Researcher: A tyrosine on one strand of our target, a DUF4340 domain-containing protein from Eubacteriales, has several residues of a 78-residue minibinder gathered around it.

The target sequence is MKNADEAKDYGLDVPIYTIEYTDDNDDVISVYFGNNTGDNIYATLEGEKSIYTVSSQVIEDLNYTEEDLIQLDDYPSIGSGNLEKAVITQNKNSVVYDSADETQTEQIIAIAGGLGAVQLSTTADYCAEEKELSEYGLDEDLRAAVEVTYQEDEKEKKLTLYIGNRVGDDRYVMLNDSKIVYLVSDAICGNILNEEE

The starting binder is MLELVIPFDSDVETAVYVDTATEIAFAIIDGVKVRGRMRRVDPNVWRATFRRGDREPRVRINRNDPDAPPLSIVLLIR

Folding the sequences together gives this model.
């Protein structure tokens, strides 16, 4: 099938997509996708004489299952009733807010309100690498770090929320050691960081 | 959950999923699901990488026809 007339008949001499799979030995397998005929798409492997058909229905079904394959981070229920402490570090300066300090009651309420409103549901990046963190303002030099101590089921627990650059009405946010970058409302992030305005 | 593997009646060592519209990628390597990292490196070129132990397969997708619809595909590697 690799003669010019056969490949041209199925559109594989000018494929609509080319996919290159590279294995661990740096060996490359190329897949070429040609014209669609009815419910099928023609494909061939580089150097192969066979033409394969792939059902368009199977491709469509896989699109709908991908959202179920993403495991987003769990986030606890936090509010003024269970927030014990927040340590906010920005520009290498740390500020401690302690719920036992009655002079900080207003700040604790705002921080707890912000932390309680966080929803880790909208993503900007499913797996950020360390060298890319500066694009989000989430590298150690630029990010705000919010270390939270809270009560859950009569146990003291901690989490760290990292807040980076603004983007539209949101900011980039990461939780703990997770590689997922979320979008969280700028207003919510401002409350967490105890920002005036 | 929907079935993620399209059998071609052969042994499958690796399955790789890539989607140019959502830029989601994952792989099943030796029966273990691995989240891939997918990036658009050009308006018509995507690159995805996967890591499991010493294994690091890679996929590059070239859209040769700019009018082609988005691609969502499972590759079954023997």
């Amino acid at each position: 099938m690799k003669n010019a007339d056969e490949a041209k008949d199925y559109g594989l001499d000018v494929p609509i997509y080319t996919i290159e799979y590279t294995d661990d030995n740096d060996d490359v397998i190329s897949v070429y996708f040609g014209n669609n005929t009815g419910d099928n798409i023609y494909a061939t492997l580089e150097g192969e004489k066979s033409i394969y058909t792939v059902s368009s229905q199977v491709i469509e079904d896989l699109n709908y299952t991908e959202e179920d394959l993403i495991q987003l981070d769990d986030y606890p229920s936090i509010g003024s009733g269970n927030l014990e402490k927040a340590v906010i570090t920005q520009n290498k300066n740390s500020v401690v807010y302690d719920s036992a300090d009655e002079t900080q009651t207003e700040q604790i309420i705002a921080i707890a309100g912000g932390l309680g409103a966080v929803q880790l549901s909208t993503t900007a990046d499913y797996c950020a690498e360390e060298k890319e963190l500066s694009e989000y303002g989430l590298d150690e030099d630029l990010r705000a770090a919010v270390e939270v101590t809270y009560q859950e089921d009569e146990k003291e627990k901690k989490l760290t929320l990292y807040i980076g650059n603004r983007v539209g009405d949101d900011r980039y946010v990461m939780l703990n050691d997770s590689k997922i970058v979320y979008l969280v409302s700028d207003a919510i992030c401002g409350n967490i960081l105890n920002e005036e305005e | 959950m929907l079935e993620l593997v399209i059998p071609f009646d052969s042994d499958v060592e690796t399955a790789v999923y890539v989607d140019t519209a959502t830029e989601i990628a994952f792989a099943i390597i030796d029966g273990v699901k691995v989240r891939g990292r997918m990036r658009r490196v050009d308006p018509n070129v995507w690159r995805a990488t996967f890591r499991r132990g010493d294994r690091e397969p890679r996929v590059r997708i070239n859209r040769n026809d700019p009018d082609a619809p988005p691609l969502s595909i499972v590759l079954l590697i023997r």

Modeller: That is target Y17. Every structure and binding effect here comes from computation, not measurement.

Researcher: The first design has the binder swaps N64H, S72L and I73P. Loop residue N64 hydrogen-bonds to target P15, I16 and T18, while strand residues S72 and I73 graze I59 and contact F33, respectively. Is binding unaffected?

Modeller: No, predicted binding drops. H64 keeps the I16 and T18 bonds, L72 still grazes I59, and P73 moves to I19. Proline may disturb the strand, but these swaps can't be separated.

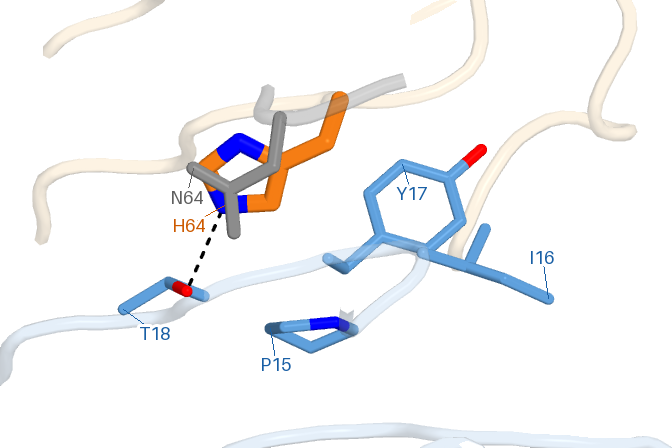
Binder N64H beside target P15 to T18, with the old side chain gray, the new orange and target residues blue. These views use one predicted model apiece and draw its polar contacts as dashes; a bond that most other predictions lack is treated as absent in the text.

Researcher: Do D19V, R35K and R37Q loosen the hold? All sit in strands: D19 has no stable contact, R35 lies against target Y126, and R37 forms salt bridges with E129 and E132.

Modeller: Yes, the predicted hold is far weaker. No reliable pose emerges, so new contacts are unknown. Losing a positive charge beside two glutamates is one possible cause.

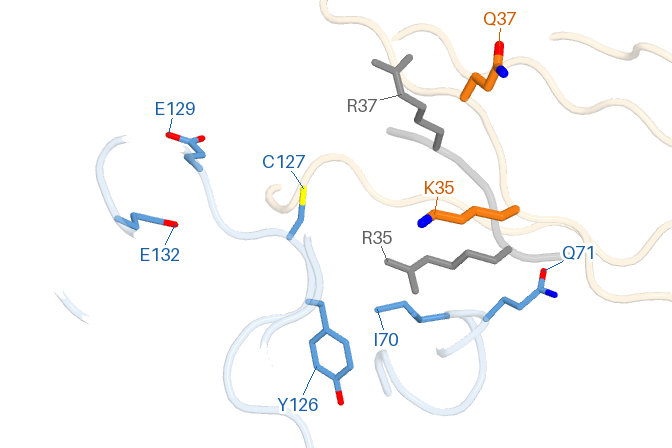
Binder R37Q and R35K near target Y126, E129 and E132.

Researcher: Binder loop residue R55 forms a salt bridge with target D24. Does R55K push affinity up or down?

Modeller: Neither, it seems from the prediction. Lysine touches D24 without the bridge, suggesting that pairing is dispensable.

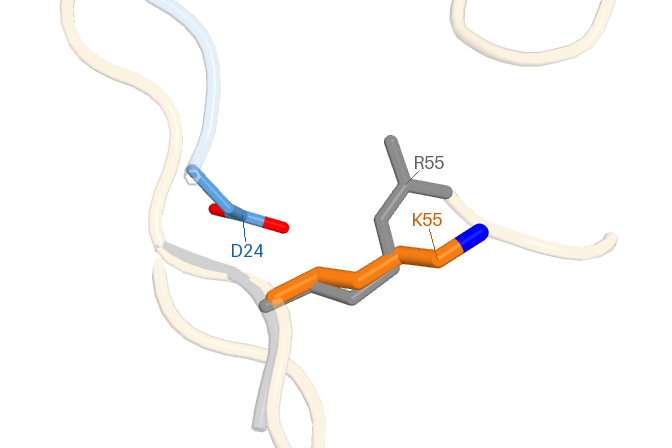
Binder R55K beside target D24.

Researcher: Strand residue R63 rests on target Y17. Would R63P beat the parent sequence, still our starting binder?

Modeller: Probably not; it is predicted to fall short. Proline still touches Y17, but binder R39 loses its bridge to E132. Proline may strain this strand, which pairs with the target's.

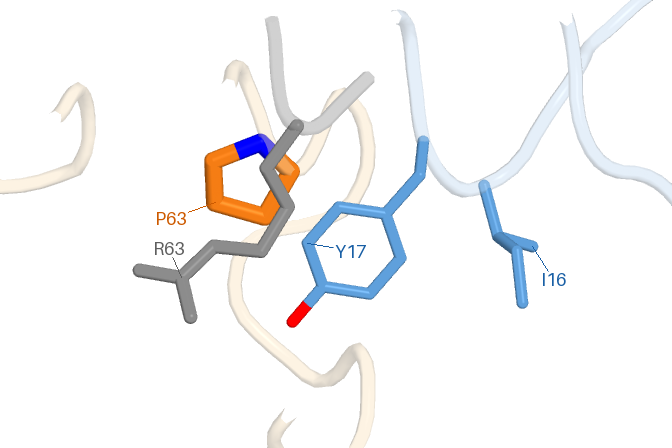
Binder R63P beside target I16 and Y17.

Researcher: Sort E3D, R39P, V59T and N62Q together: stronger, weaker or no change? Among these strand residues, E3 has no lasting contact, R39 bridges to target E132, V59 skims I19 to Y21, and N62 pairs backbones with T18.

Modeller: No real change is predicted. P39 loses the bridge; the others behave as before. Backbone pairing presumably tolerates the different side chain at 62.

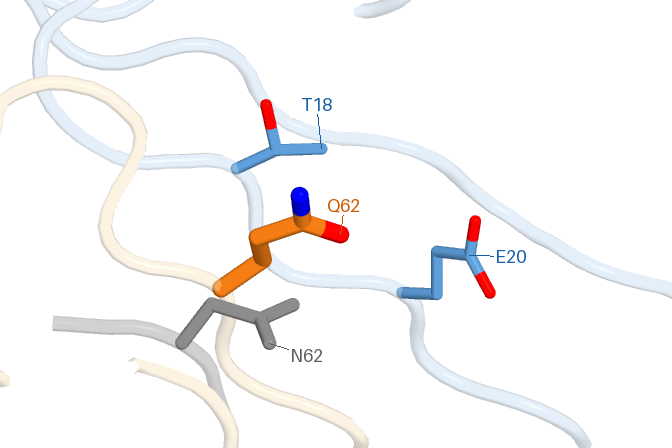
Binder N62Q beside target T18 and E20.

Researcher: Would L4F, R55N, R60N and R63I leave binding unaffected? L4, in the first strand, has no steady partner. R55 bridges to target D24, R60 pairs backbones with E20, and R63 touches Y17.

Modeller: No, predicted binding rises, making this the parent sequence. F4 nestles among target V31, F33, A43, L45, Y52 and V54. The other three keep their partners, minus the D24 bridge, and R39's bridge goes too. Burying an aromatic ring plausibly helps, though no swap is isolated.

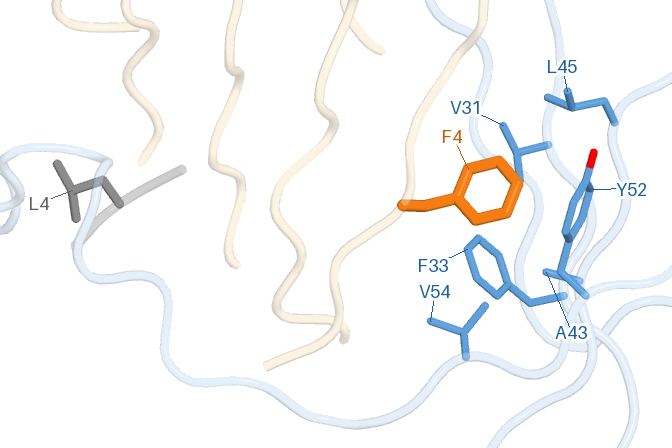
Binder L4F among target V31, F33, A43, L45, Y52 and V54.

Researcher: N64 still hydrogen-bonds to target P15, I16 and T18. Does N64Q weaken the hold?

Modeller: No, the modelled hold is about the same. Glutamine keeps the I16 and T18 bonds and leans on P15 to Y17, so either amide seems to serve.

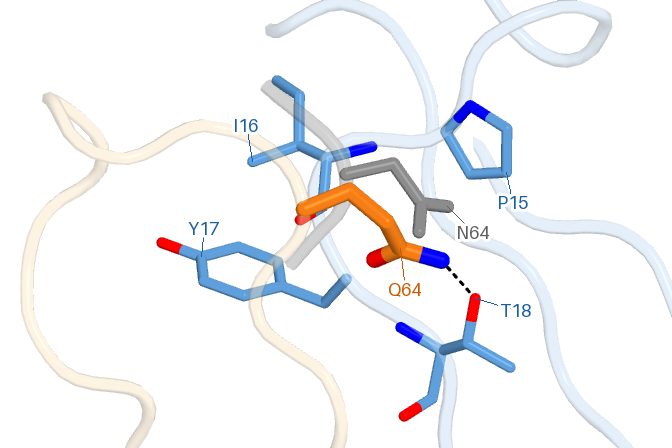
Binder N64Q beside target P15 to T18.

Researcher: Does F4Q, replacing the ring in the target's hydrophobic pocket, move affinity up or down?

Modeller: Down, by prediction. The pose shifts, and glutamine only brushes target V54, S55, V58 and L62. A polar amide probably can't replace the ring's nonpolar packing.

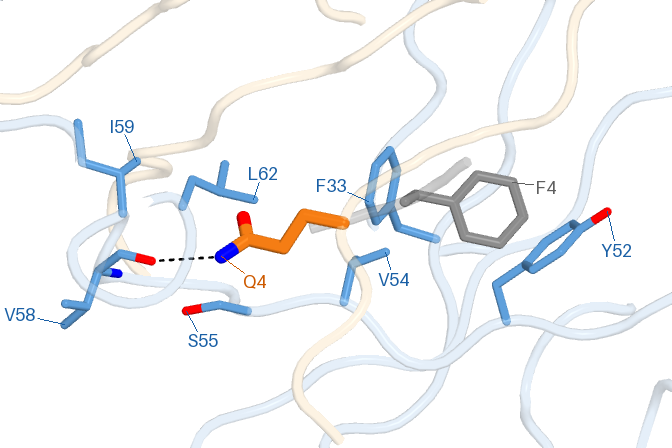
Binder F4Q with target F33, Y52, V54, S55 and L62.

Researcher: Would M1S, A68V and V74F outdo the parent sequence? Terminal M1 contacts target Q57 and I59, loop residue A68 touches Y17, and strand residue V74 grazes L62.

Modeller: Probably not; predicted binding is weaker. S1 loses its anchoring, V68 moves to I16, and F74 reaches I59, L62, Y64 and L69. The added packing may not repay the losses.

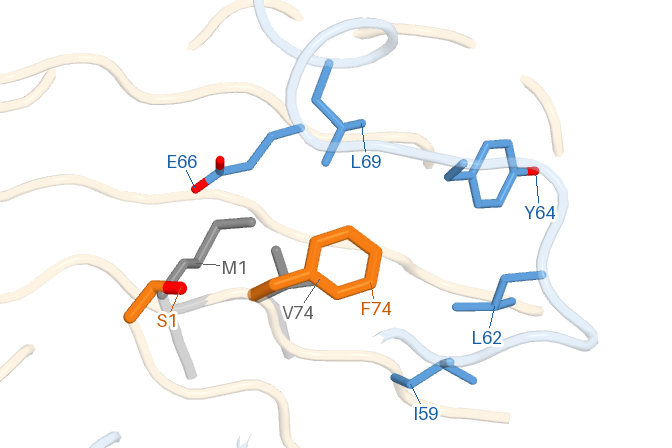
Binder M1S and V74F near target I59, L62, Y64 and L69.

Researcher: Classify the strand swaps E3L, F26M and K33R: stronger, weaker or unchanged? E3 lies on target I59, F26 now just brushes D68, and K33 skims T65 and D68.

Modeller: Stronger in the prediction, and all three carry forward. L3 pairs backbones with target S55 and contacts I59 and L62. M26 meets L69 and Q71, and R33 reaches Q71. Leucine likely suits its nonpolar neighbours better than glutamate, but its share is unknown.

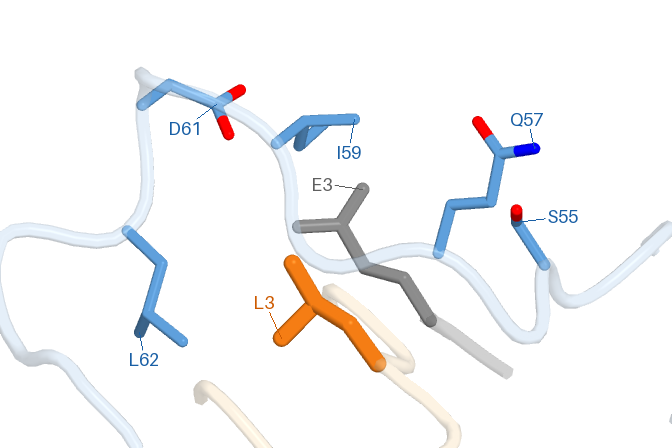
Binder E3L near target S55, I59 and L62.

Researcher: Do T14S, R39M, I63Y and I73L, all in strands, leave binding unchanged? T14 grazes target Y21, R39 now bridges to D125 and E132, I63 touches Y17, and I73 contacts I19 and F33.

Modeller: No, predicted binding falls sharply. S14 and M39 lose contact, while Y63 and L73 keep their partners. The lost charge may contribute, though the contacts don't explain so large a drop.

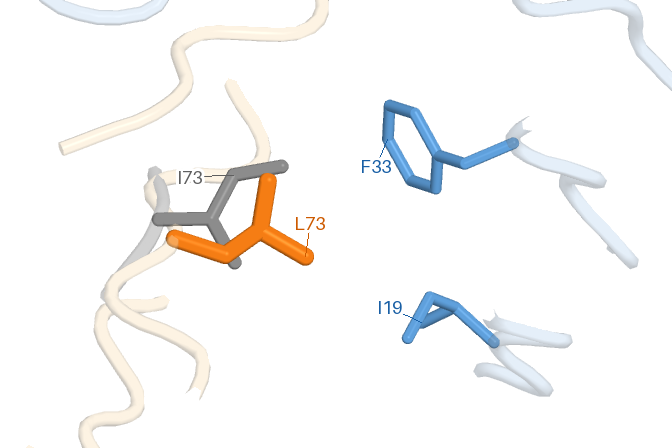
Binder I73L beside target I19 and F33.

Researcher: L2, in the first strand, sits against target I41, V54, S55 and S56. Does L2P loosen the hold?

Modeller: Yes, the computed hold weakens. Proline only skims V54 and S55, probably lacking leucine's reach and fitting the strand poorly.

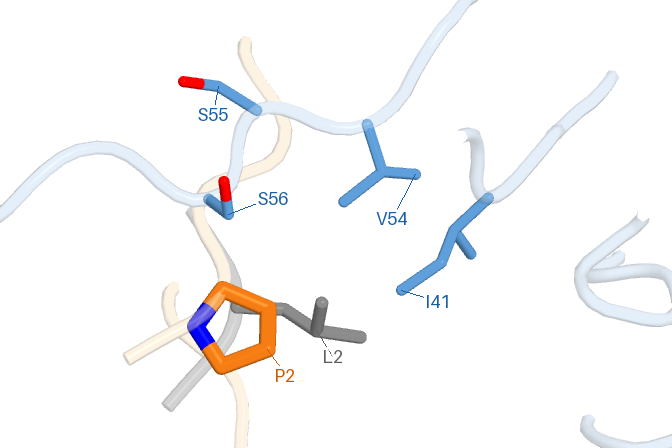
Binder L2P near target I41 and V54 to S56.

Researcher: Do L3Y, R35K and N60R raise or lower affinity? L3 engages target S55, I59 and L62. R35 hydrogen-bonds to Y126 and touches C127 and I180, and N60 pairs with E20.

Modeller: They lower predicted affinity. Y3 loses the S55 pairing and moves toward V58, T65 and E66. K35 leaves Y126 and bridges to D125 and E132, while R60 keeps its pairing. Either relocation could be responsible.

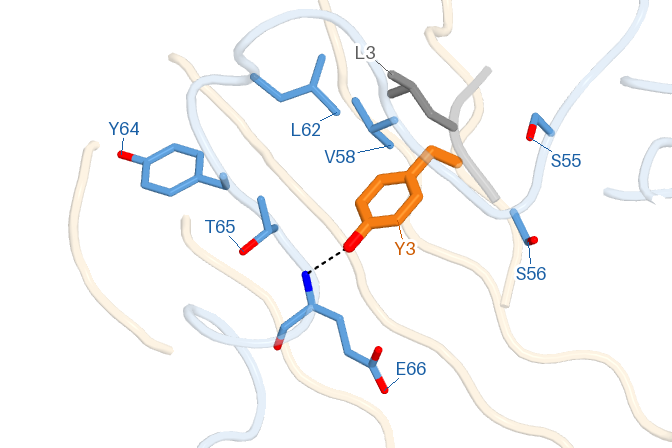
Binder L3Y near target S55, V58, L62, T65 and E66.

Researcher: Would R39I alone, replacing the partner of target D125 and E132, beat the parent sequence?

Modeller: Probably not; it is expected to bind less well. Isoleucine finds no stable partner, and binder R35 loses its Y126 hydrogen bond. The charge seems useful here, although the earlier design containing R39P, with only an E132 bridge to lose, held level.

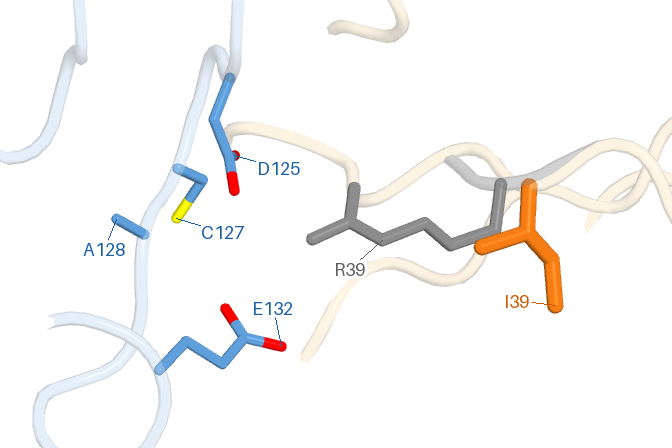
Binder R39I near target D125 and E132.

Researcher: M26 lies against target L69 and Q71. Is M26S stronger, weaker or no change?

Modeller: Far stronger, as predicted binding goes, and it carries forward. Serine hydrogen-bonds to the L69 backbone and still touches Q71. Binder A27 gains a hydrogen bond to Q71, and R33 a bridge to D68. A small polar side chain probably lets this strand settle closer.

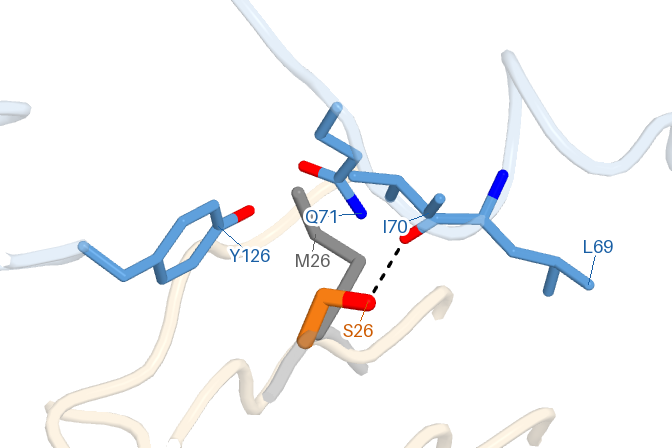
Binder M26S near target L69, I70 and Q71.

Researcher: Which design comes out best overall?

Modeller: That one, carrying E3L, L4F, F26S, K33R, R55N, R60N and R63I. It is predicted to bind far better than the start, with a confidently modelled interface.

Its sequence is MLLFVIPFDSDVETAVYVDTATEIASAIIDGVRVRGRMRRVDPNVWRATFRRGDNEPRVNININDPDAPPLSIVLLIR

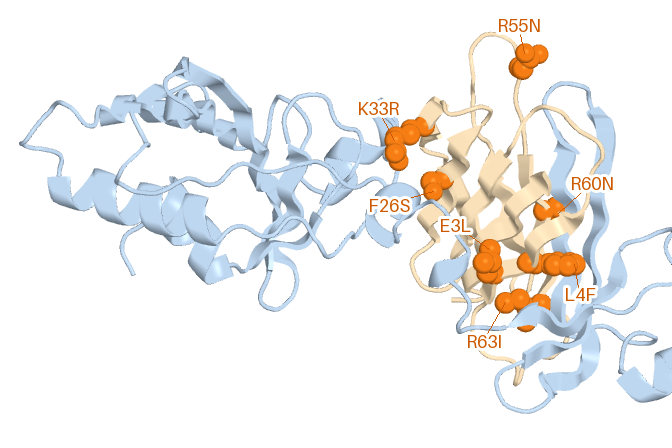
The final complex, target pale blue and binder pale orange, with side chains changed from the start as orange spheres.

Researcher: What does this target want from a binder?

Modeller: The predictions favor an aromatic ring at binder position 4, in the pocket around target V31, L45 and Y52, with leucines at 2 and 3. They favor serine at 26, bonding to the L69 backbone, and arginines at 33, 35, 37 and 39 facing the acidic residues D68, D73, D125, E129 and E132, though only 39 is changed alone.

Binder residues 58 to 64 pair backbones with target I16 to T22 and accept several side chains, while I63 covers Y17 and I73 covers I19 and F33. The predictions argue against proline at 2 or 63, glutamine at 4 and isoleucine at 39. Extra contacts alone don't ensure better predicted binding.